The target was a putative NAD(P)H nitroreductase from Paenibacillus.

Target sequence: MSIKETIRGRRSTHNFKDTPITKEQVLGWLDDAVYAPNHGLRQPWRFIFIGEQGKEEYSDKLVESVIKLGKFKEGDEAQKQKYRDYVKHIPAFLIVVMPEDPRPNIWEEDVMAVSALVQNLQLLAWEDGVGMLWHTGAYIHQPFYRKALDIQPGEKIIGNLFIGYPDEVRPVRPRKEAAELLTEF

Starting minibinder: MTKEERIEEIVNMMAFELLMNDDLTEEEREAVHAALDETTDETAKAVAELFEKYTDVPAYDLDK

Here is the predicted structure of the unmutated complex.
């Protein structure tokens, strides 16, 4: 698969096959993804992997965090159980964490660097037939969730990557032609 | 897995993704909860349309 085919073909993946994702697969992709551009070689990233061994405990923390946000009807244990089942069927998660620089311009540069890394990672996985969803739900900012993952003061969760083999590859939605977006100075 | 069970699985996945979106109107949020309460042709189509509205993914064709 060419780099152009991978870039154009990669889709956010919302539904996954049961096939597990291993730490070794994720490490293999990360070893290349960390070559993302990053100003000052600050490498402003670290990762938490949740695979089969950690999924049950993590799922409990994620579900509790979402419940605390008030997303479910009061007292609706059936919806909560459906959500727990949904979370437990996601093959793996990768939590992407950034130390926050107090200087706003450096902070913005570091977010750009981490975002470049995440895109590298998604493309590398996609070349192996593995999809991701870069999830940024409000729960990632919640103190309970952060504490459960031992996120330190001064660290930001950039995203929660859901990882797995796609159950179905969805069609690409069209983009504007680049000529419509480009002006010449 | 039966066709009905697979449709319910997909509808629930879309609904849970939508529930995380703070931009839903109250009416839209009620429609998402209705689909989580019961998968019918009507609730499934409503959620699929909302999923396409709020994501970069085309609506699922739940009739296939």
């Amino acid at each position: 698969m060419s780099i152009k085919e991978t870039i154009r073909g990669r889709r956010s993946t919302h539904n996954f096959k049961d096939t597990p994702i291993t730490k070794e697969q994720v490490l293999g992709w990360l070893d290349d993804a960390v070559y993302a551009p990053n100003h000052g070689l600050r490498q402003p990233w670290r990762f938490i992997f949740i695979g089969e061994q950690g999924k049950e405990e993590y799922s409990d923390k994620l579900v509790e965090s979402v419940i605390k946000l008030g997303k479910f009807k009061e007292g609706d244990e059936a919806q909560k159980q459906k959500y727990r089942d949904y979370v437990k069927h996601i093959p793996a998660f990768l939590i992407v964490v950034m130390p926050e620089d107090p200087r706003p311009n450096i902070w913005e540069e570091d977010v750009m660097a981490v975002s470049a890394l995440v895109q590298n990672l998604q493309l590398l996985a996609w070349e192996d037939g593995v999809g991701m969803l870069w999830h940024t739900g409000a729960y990632i900012h919640q103190p309970f969730y952060r504490k459960a993952l031992d996120i330190q003061p001064g660290e930001k969760i950039i995203g929660n990557l859901f990882i797995g083999y796609p159950d179905e590859v969805r069609p690409v939605r069209p983009r504007k032609e680049a000529a419509e977006l480009l002006t010449e100075f | 897995m039966t066709k009905e069970e697979r449709i319910e699985e997909i509808v629930n996945m879309m609904a849970f993704e939508l529930l995380m979106n703070d931009d839903l109107t109250e009416e839209e949020r009620e429609a998402v909860h209705a689909a989580l309460d019961e998968t019918t042709d009507e609730t499934a189509k409503a959620v699929a349309e909302l999923f396409e509205k709020y994501t970069d993914v085309p609506a699922y064709d739940l009739d296939k």

Every binding outcome here was inferred from computed structures, and nothing was measured.

The first mutant, Leu36Tyr/Asp37Leu, changed the binder's second helix. Leu36 had rested against target Gln79 and made a backbone hydrogen bond to Lys82. Asp37 had bonded to target Lys73 and Gln79, close to the like-charged Asp76. The pair made predicted binding far worse. No reliable pose emerged, so crowding by tyrosine and loss of the Lys73 salt bridge were only possibilities.

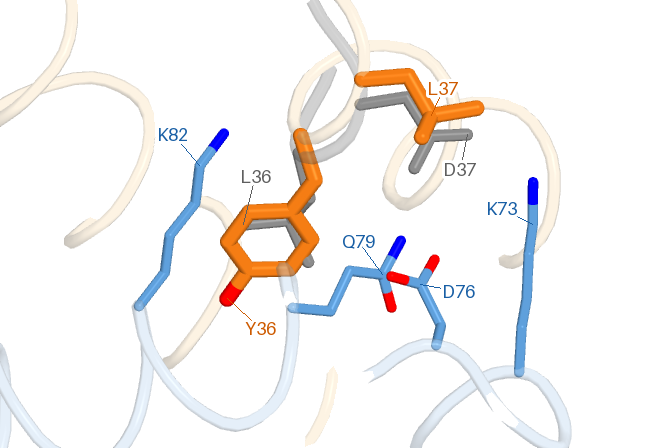
Leu36Tyr/Asp37Leu overlaid on the earlier pose near Lys73, Asp76, Gln79 and Lys82, with old side chains gray, new ones orange and target residues blue. These views use one predicted model apiece and draw its polar contacts as dashes; some don't hold up in repeat predictions, and the text doesn't count them.

Asn12Tyr, in the first helix, replaced a residue that had only grazed target Lys82. It came out far behind the parent sequence in the predictions. The model could not place it confidently; perhaps even this light contact left no room for a ring.

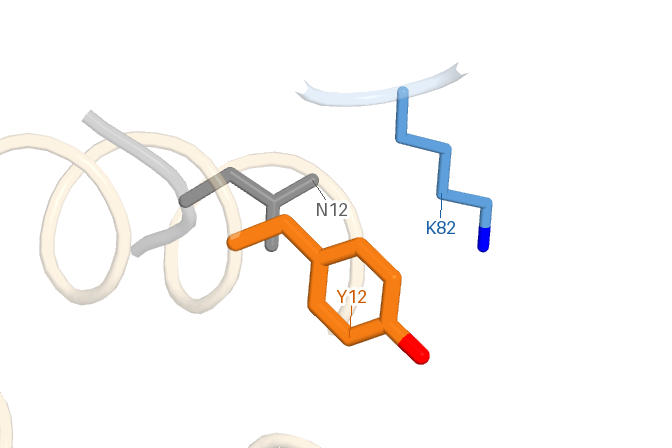
Asn12Tyr beside target Lys82.

Leu19Ala shortened a first-helix side chain that had packed against target Phe72. I'd call it a predicted loser for binding. Alanine still touched Phe72, but binder Met20 and His33 lost contacts, suggesting that leucine's larger hydrophobic surface helped seat this region.

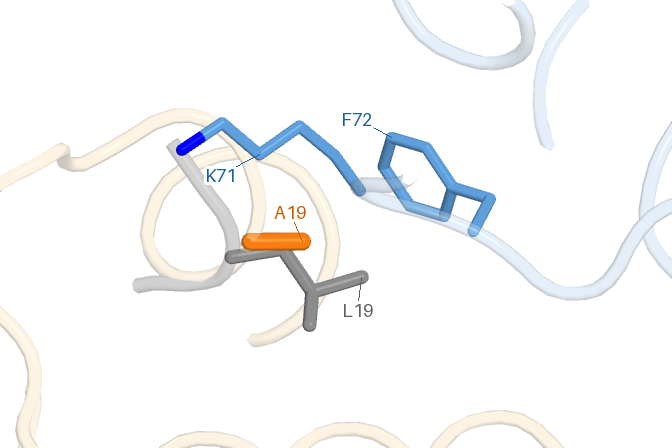
Leu19Ala near target Lys71 and Phe72.

Leu36Tyr/Tyr60Asn altered the leucine beside target Gln79 and Lys82, along with a tyrosine in the binder's tail that had leaned on target Arg170. Together they badly hurt predicted binding, leaving no dependable pose. Both mutants carrying Tyr36 had now fared this way, although neither isolated it.

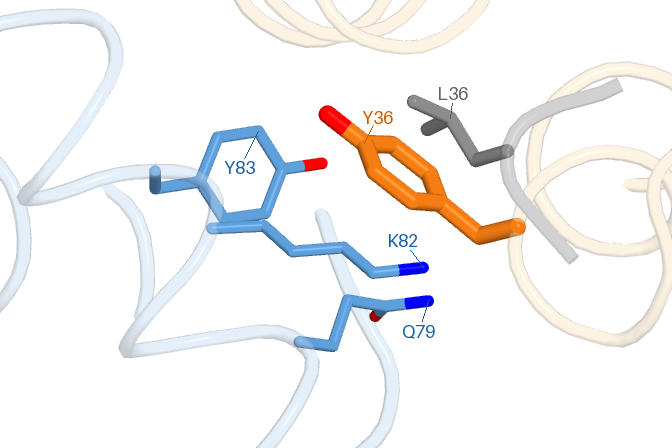
Leu36Tyr near target Gln79, Lys82 and Tyr83.

Glu9Lys reversed the charge of a first-helix residue that had brushed target Asn15. Its predicted binding far surpassed that of the parent sequence, and it became the new parent. Lys9 made no lasting target contact, so any explanation had to be indirect. Binder Leu19 now reached target Lys71 and binder Val57 reached Ser12 and His14, though some contacts elsewhere vanished. The whole binder may have settled differently.

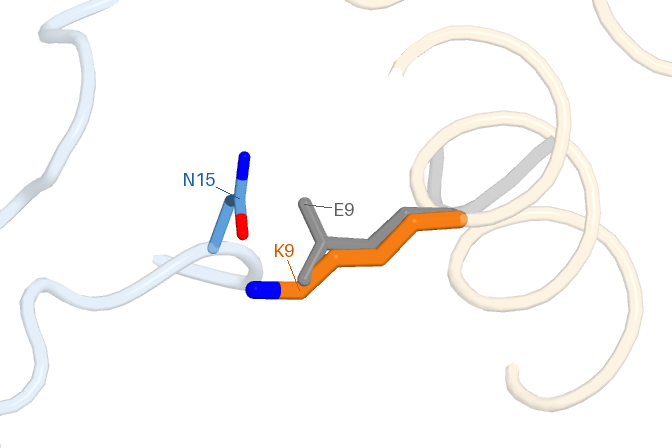
Glu9Lys near target Asn15.

Next came Glu52Ala/Tyr60Gln. Glu52, in the third helix, had bonded through its backbone to target Arg173, while Tyr60 now hydrogen-bonded to target His14 and packed against His14, Asn15 and Arg170. The mutant's modelled hold was far weaker. Ala52 kept the backbone bond, and Gln60 bonded to target Glu168 and Arg170 but left His14 and Asn15. Losing the ring was a plausible cause, though Glu52 had changed too.

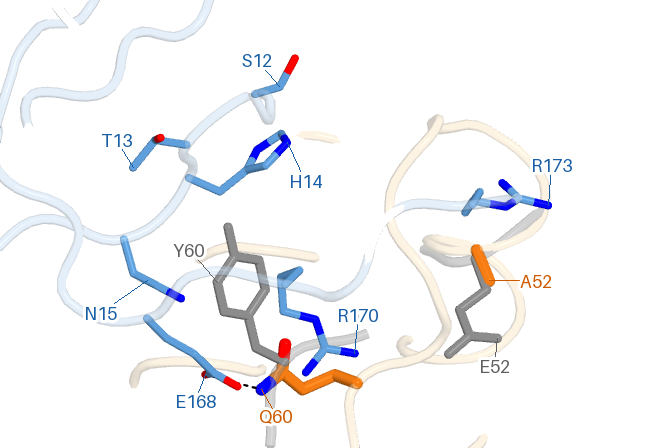
Glu52Ala/Tyr60Gln near target His14, Asn15, Glu168, Arg170 and Arg173.

Glu17Met/Asp37His replaced two acids. Glu17, in the first helix, had touched target His14 and hydrogen-bonded to His135; Asp37 had paired with target Lys73 and Gln79. The pair made computed binding worse. Met17 packed against target His14, Tyr86, Leu133, His135 and Phe162, while His37 only skimmed Lys82. The added packing apparently did not repay the lost polar bonds.

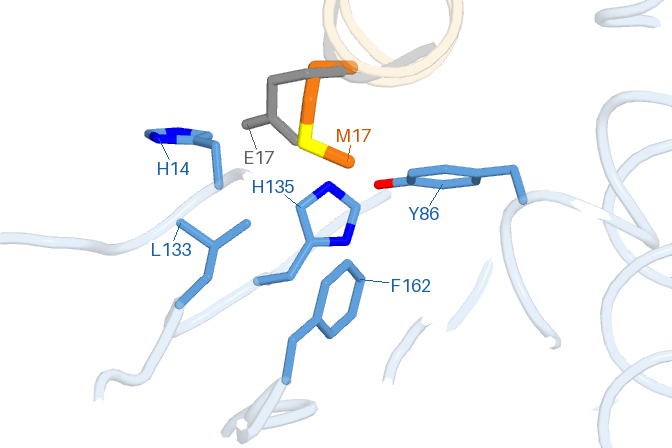
Glu17Met among target His14, Tyr86, Leu133, His135 and Phe162.

In Arg29Ser/Val57Ile, the second-helix arginine had sat near the like-charged target Lys71, and the tail valine had touched target Ser12, His14 and Arg170. This mutant was expected to fall behind the parent sequence. Ser29 made no stable contact, Ile57 kept only Arg170, and binder Asp37 lost its salt bridge. Any relief of repulsion seemed to be outweighed, but the two mutations could not be separated.

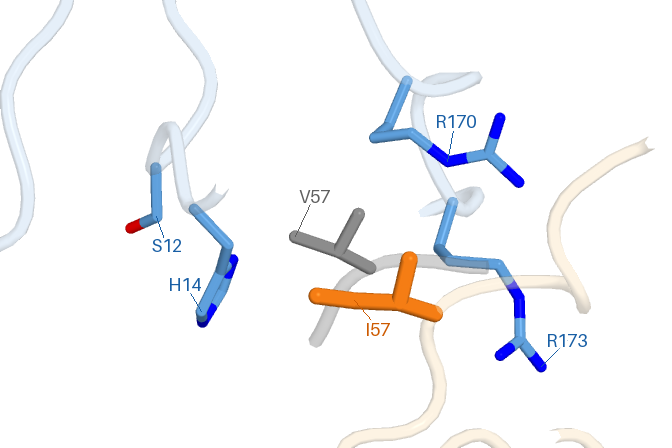
Val57Ile near target Ser12, His14, Arg170 and Arg173.

Phe51Glu put a charge in place of a third-helix ring that had lain against target His14. I'd call it a heavy loser for predicted binding. Glu51 formed a salt bridge with target Arg170, but the His14 packing went, and binder Glu17 and Met20 both lost target His135. A hydrophobic ring here probably supported the surrounding interface.

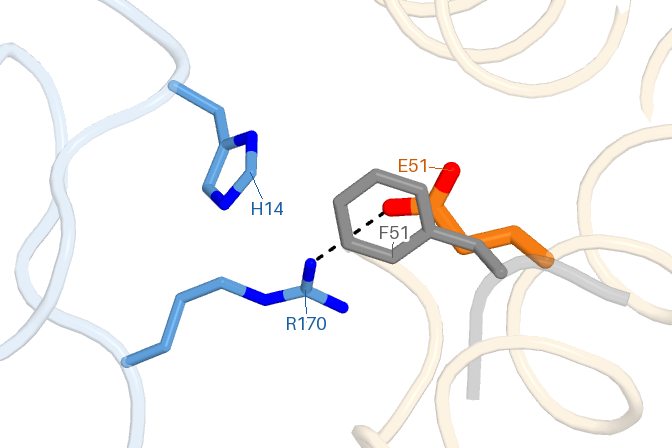
Phe51Glu with target His14 and Arg170.

Phe16Val/Glu17Asp shortened two first-helix neighbours. Phe16 had nestled among target Phe72, Lys82, Tyr83 and Tyr86, and Glu17 had bonded to target His135. The mutations greatly hurt modelled binding. Val16 kept only the two tyrosines, and Asp17 bonded to target His14 instead. Both side chains probably lacked the necessary reach.

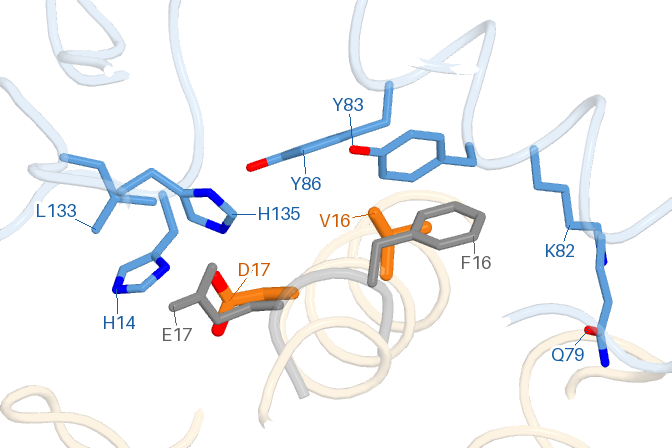
Phe16Val/Glu17Asp near target His14, Lys82, Tyr83, Tyr86 and His135.

Leu36Arg changed, on its own, the leucine next to target Gln79 and Lys82. Its predicted binding trailed far behind that of the parent sequence, with no trustworthy pose. Arginine's charge might have repelled Lys82, but excess size would also fit the earlier tyrosine mutants.

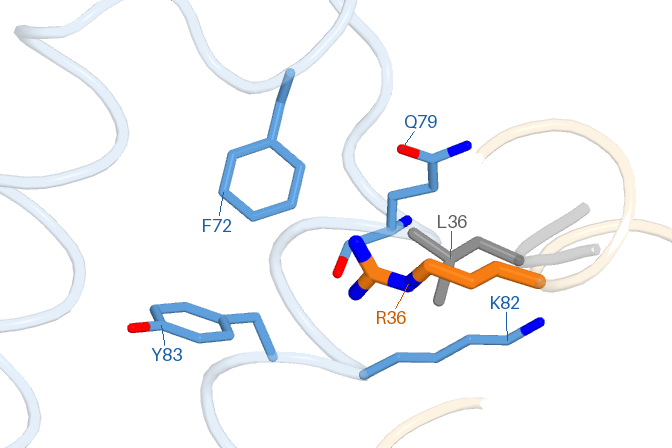
Leu36Arg overlaid on the earlier pose near target Phe72, Gln79, Lys82 and Tyr83.

Met20Glu/Glu52Asp changed a first-helix methionine touching target Val66, Lys71 and His135, and the glutamate whose backbone bonded to target Arg173. The computed hold was about unchanged, and the parent sequence was retained. Glu20 kept only His135, while Asp52 preserved the backbone bond. Binder Pro58 regained target Arg170 and Pro171, so gains and losses may have cancelled.

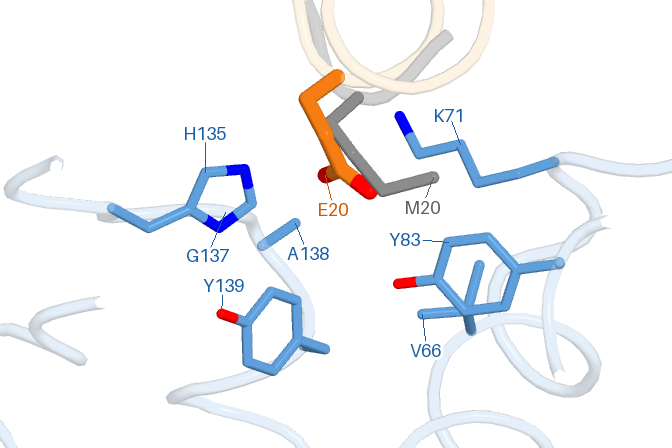
Met20Glu near target Val66, Lys71, Tyr83 and His135.

Asp56Asn neutralized a tail residue in faint contact with target Ser12 and Arg173. It made predicted binding worse. Asn56 gained a backbone hydrogen bond to Arg173, but binder Glu52 lost its own, and binder Leu19 and His33 lost contacts with target Lys71. The negative charge may have suited this arginine-rich part of the target.

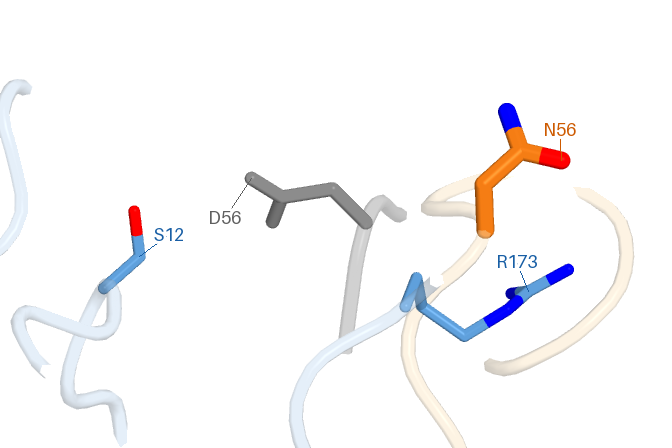
Asp56Asn with target Ser12 and Arg173.

Asp56Phe put a ring at that same lightly touching position. It was expected to finish behind the parent sequence. Phe56 also made the backbone bond to target Arg173, and the same Lys71 contacts disappeared. Similar results from such different side chains pointed to the missing charge more than to size.

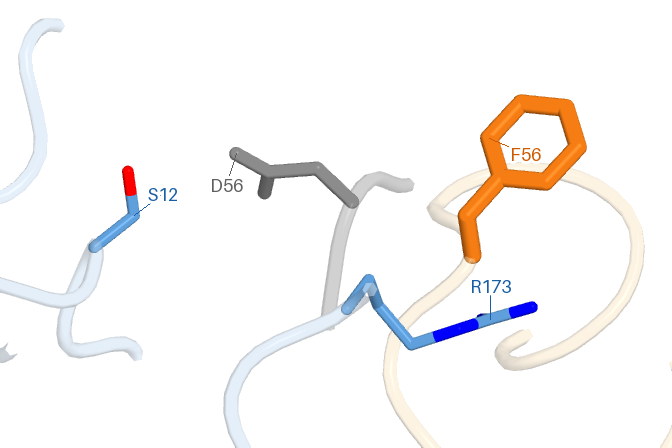
Asp56Phe with target Ser12 and Arg173.

Phe51Tyr/Thr55Ser added a hydroxyl to the ring against target His14 and trimmed a tail threonine whose backbone had bonded to target Arg173. I'd call the pair a big loser in the predictions. Tyr51 hydrogen-bonded to His14, while Ser55 lost its bond and barely reached His14 or Arg173. As with Phe51Glu, polarity at position 51 may have been unwelcome, although Ser55 could share the blame.

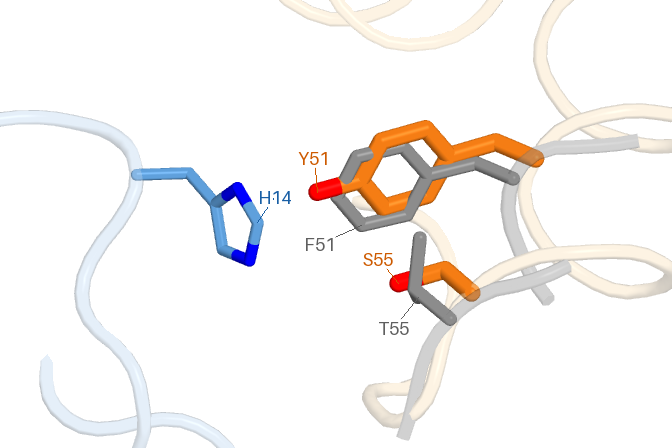
Phe51Tyr/Thr55Ser beside target His14.

Phe16Leu/Leu19Glu changed two first-helix residues that had both touched target Phe72, with Leu19 also against Lys71. They sharply hurt predicted binding. Leu16 retained target Lys82, Tyr83 and Tyr86, and Glu19 touched Lys71 and Tyr83, but neither reached Phe72. Losing that hydrophobic contact was a likely reason.

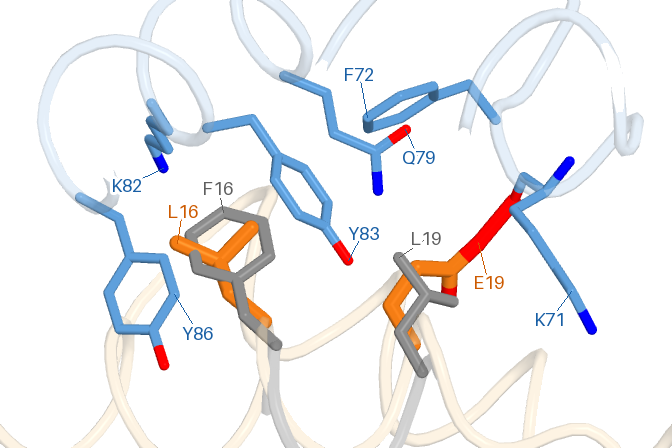
Phe16Leu/Leu19Glu near target Lys71, Phe72, Lys82, Tyr83 and Tyr86.

Glu52Asp/Asp61Asn shortened the glutamate whose backbone bonded to target Arg173 and neutralized a tail aspartate close to target Glu168. Its predicted binding surpassed that of the parent sequence, and both mutations were kept. Asp52 preserved the backbone bond, Asn61 packed against Glu168, and binder Pro58 regained target Arg170 and Pro171, although Val57 left Ser12 and His14. Relief of repulsion was a reasonable inference, but neither mutation was tried alone.

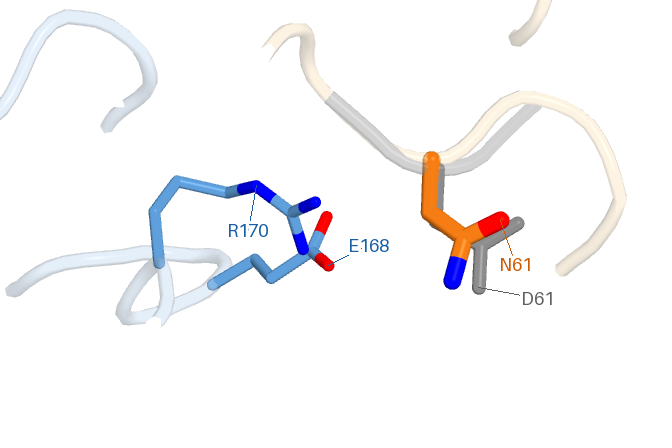
Asp61Asn near target Glu168 and Arg170.

The best design therefore carried Glu9Lys/Glu52Asp/Asp61Asn. It had a confidently modelled interface and was predicted to bind far better than the starting binder.

Final sequence: MTKEERIEKIVNMMAFELLMNDDLTEEEREAVHAALDETTDETAKAVAELFDKYTDVPAYNLDK

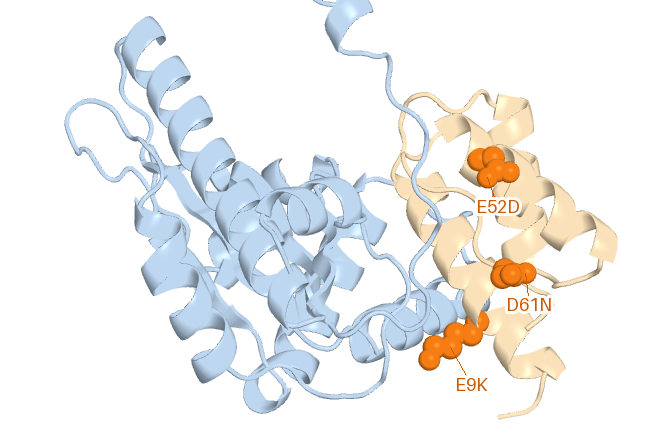
The final complex, with the target pale blue, the binder pale orange and side chains that differ from the start as orange spheres.

For this target, the predictions favored hydrophobic packing flanked by polar bonds. Binder Phe16 and Leu19 covered the patch around target Phe72, Tyr83 and Tyr86, Leu36 fitted against Gln79, and Phe51 lay on His14. Mutants that kept Tyr60 against target His14 and Arg170, Glu17 bonded to His135 and Asp37 paired with Lys73 were also preferred, though the evidence came from double mutants. Binder His33 and the tail's backbone bonds to target Arg170 and Arg173 completed the modelled grip.

The predictions also favored lysine at binder position 9, aspartate at 56 and, less certainly, a neutral residue at 61. They argued against larger side chains at 12 and 36, smaller ones at 16 and 19, and polar ones at 51, where even a new salt bridge did not make up for the lost ring.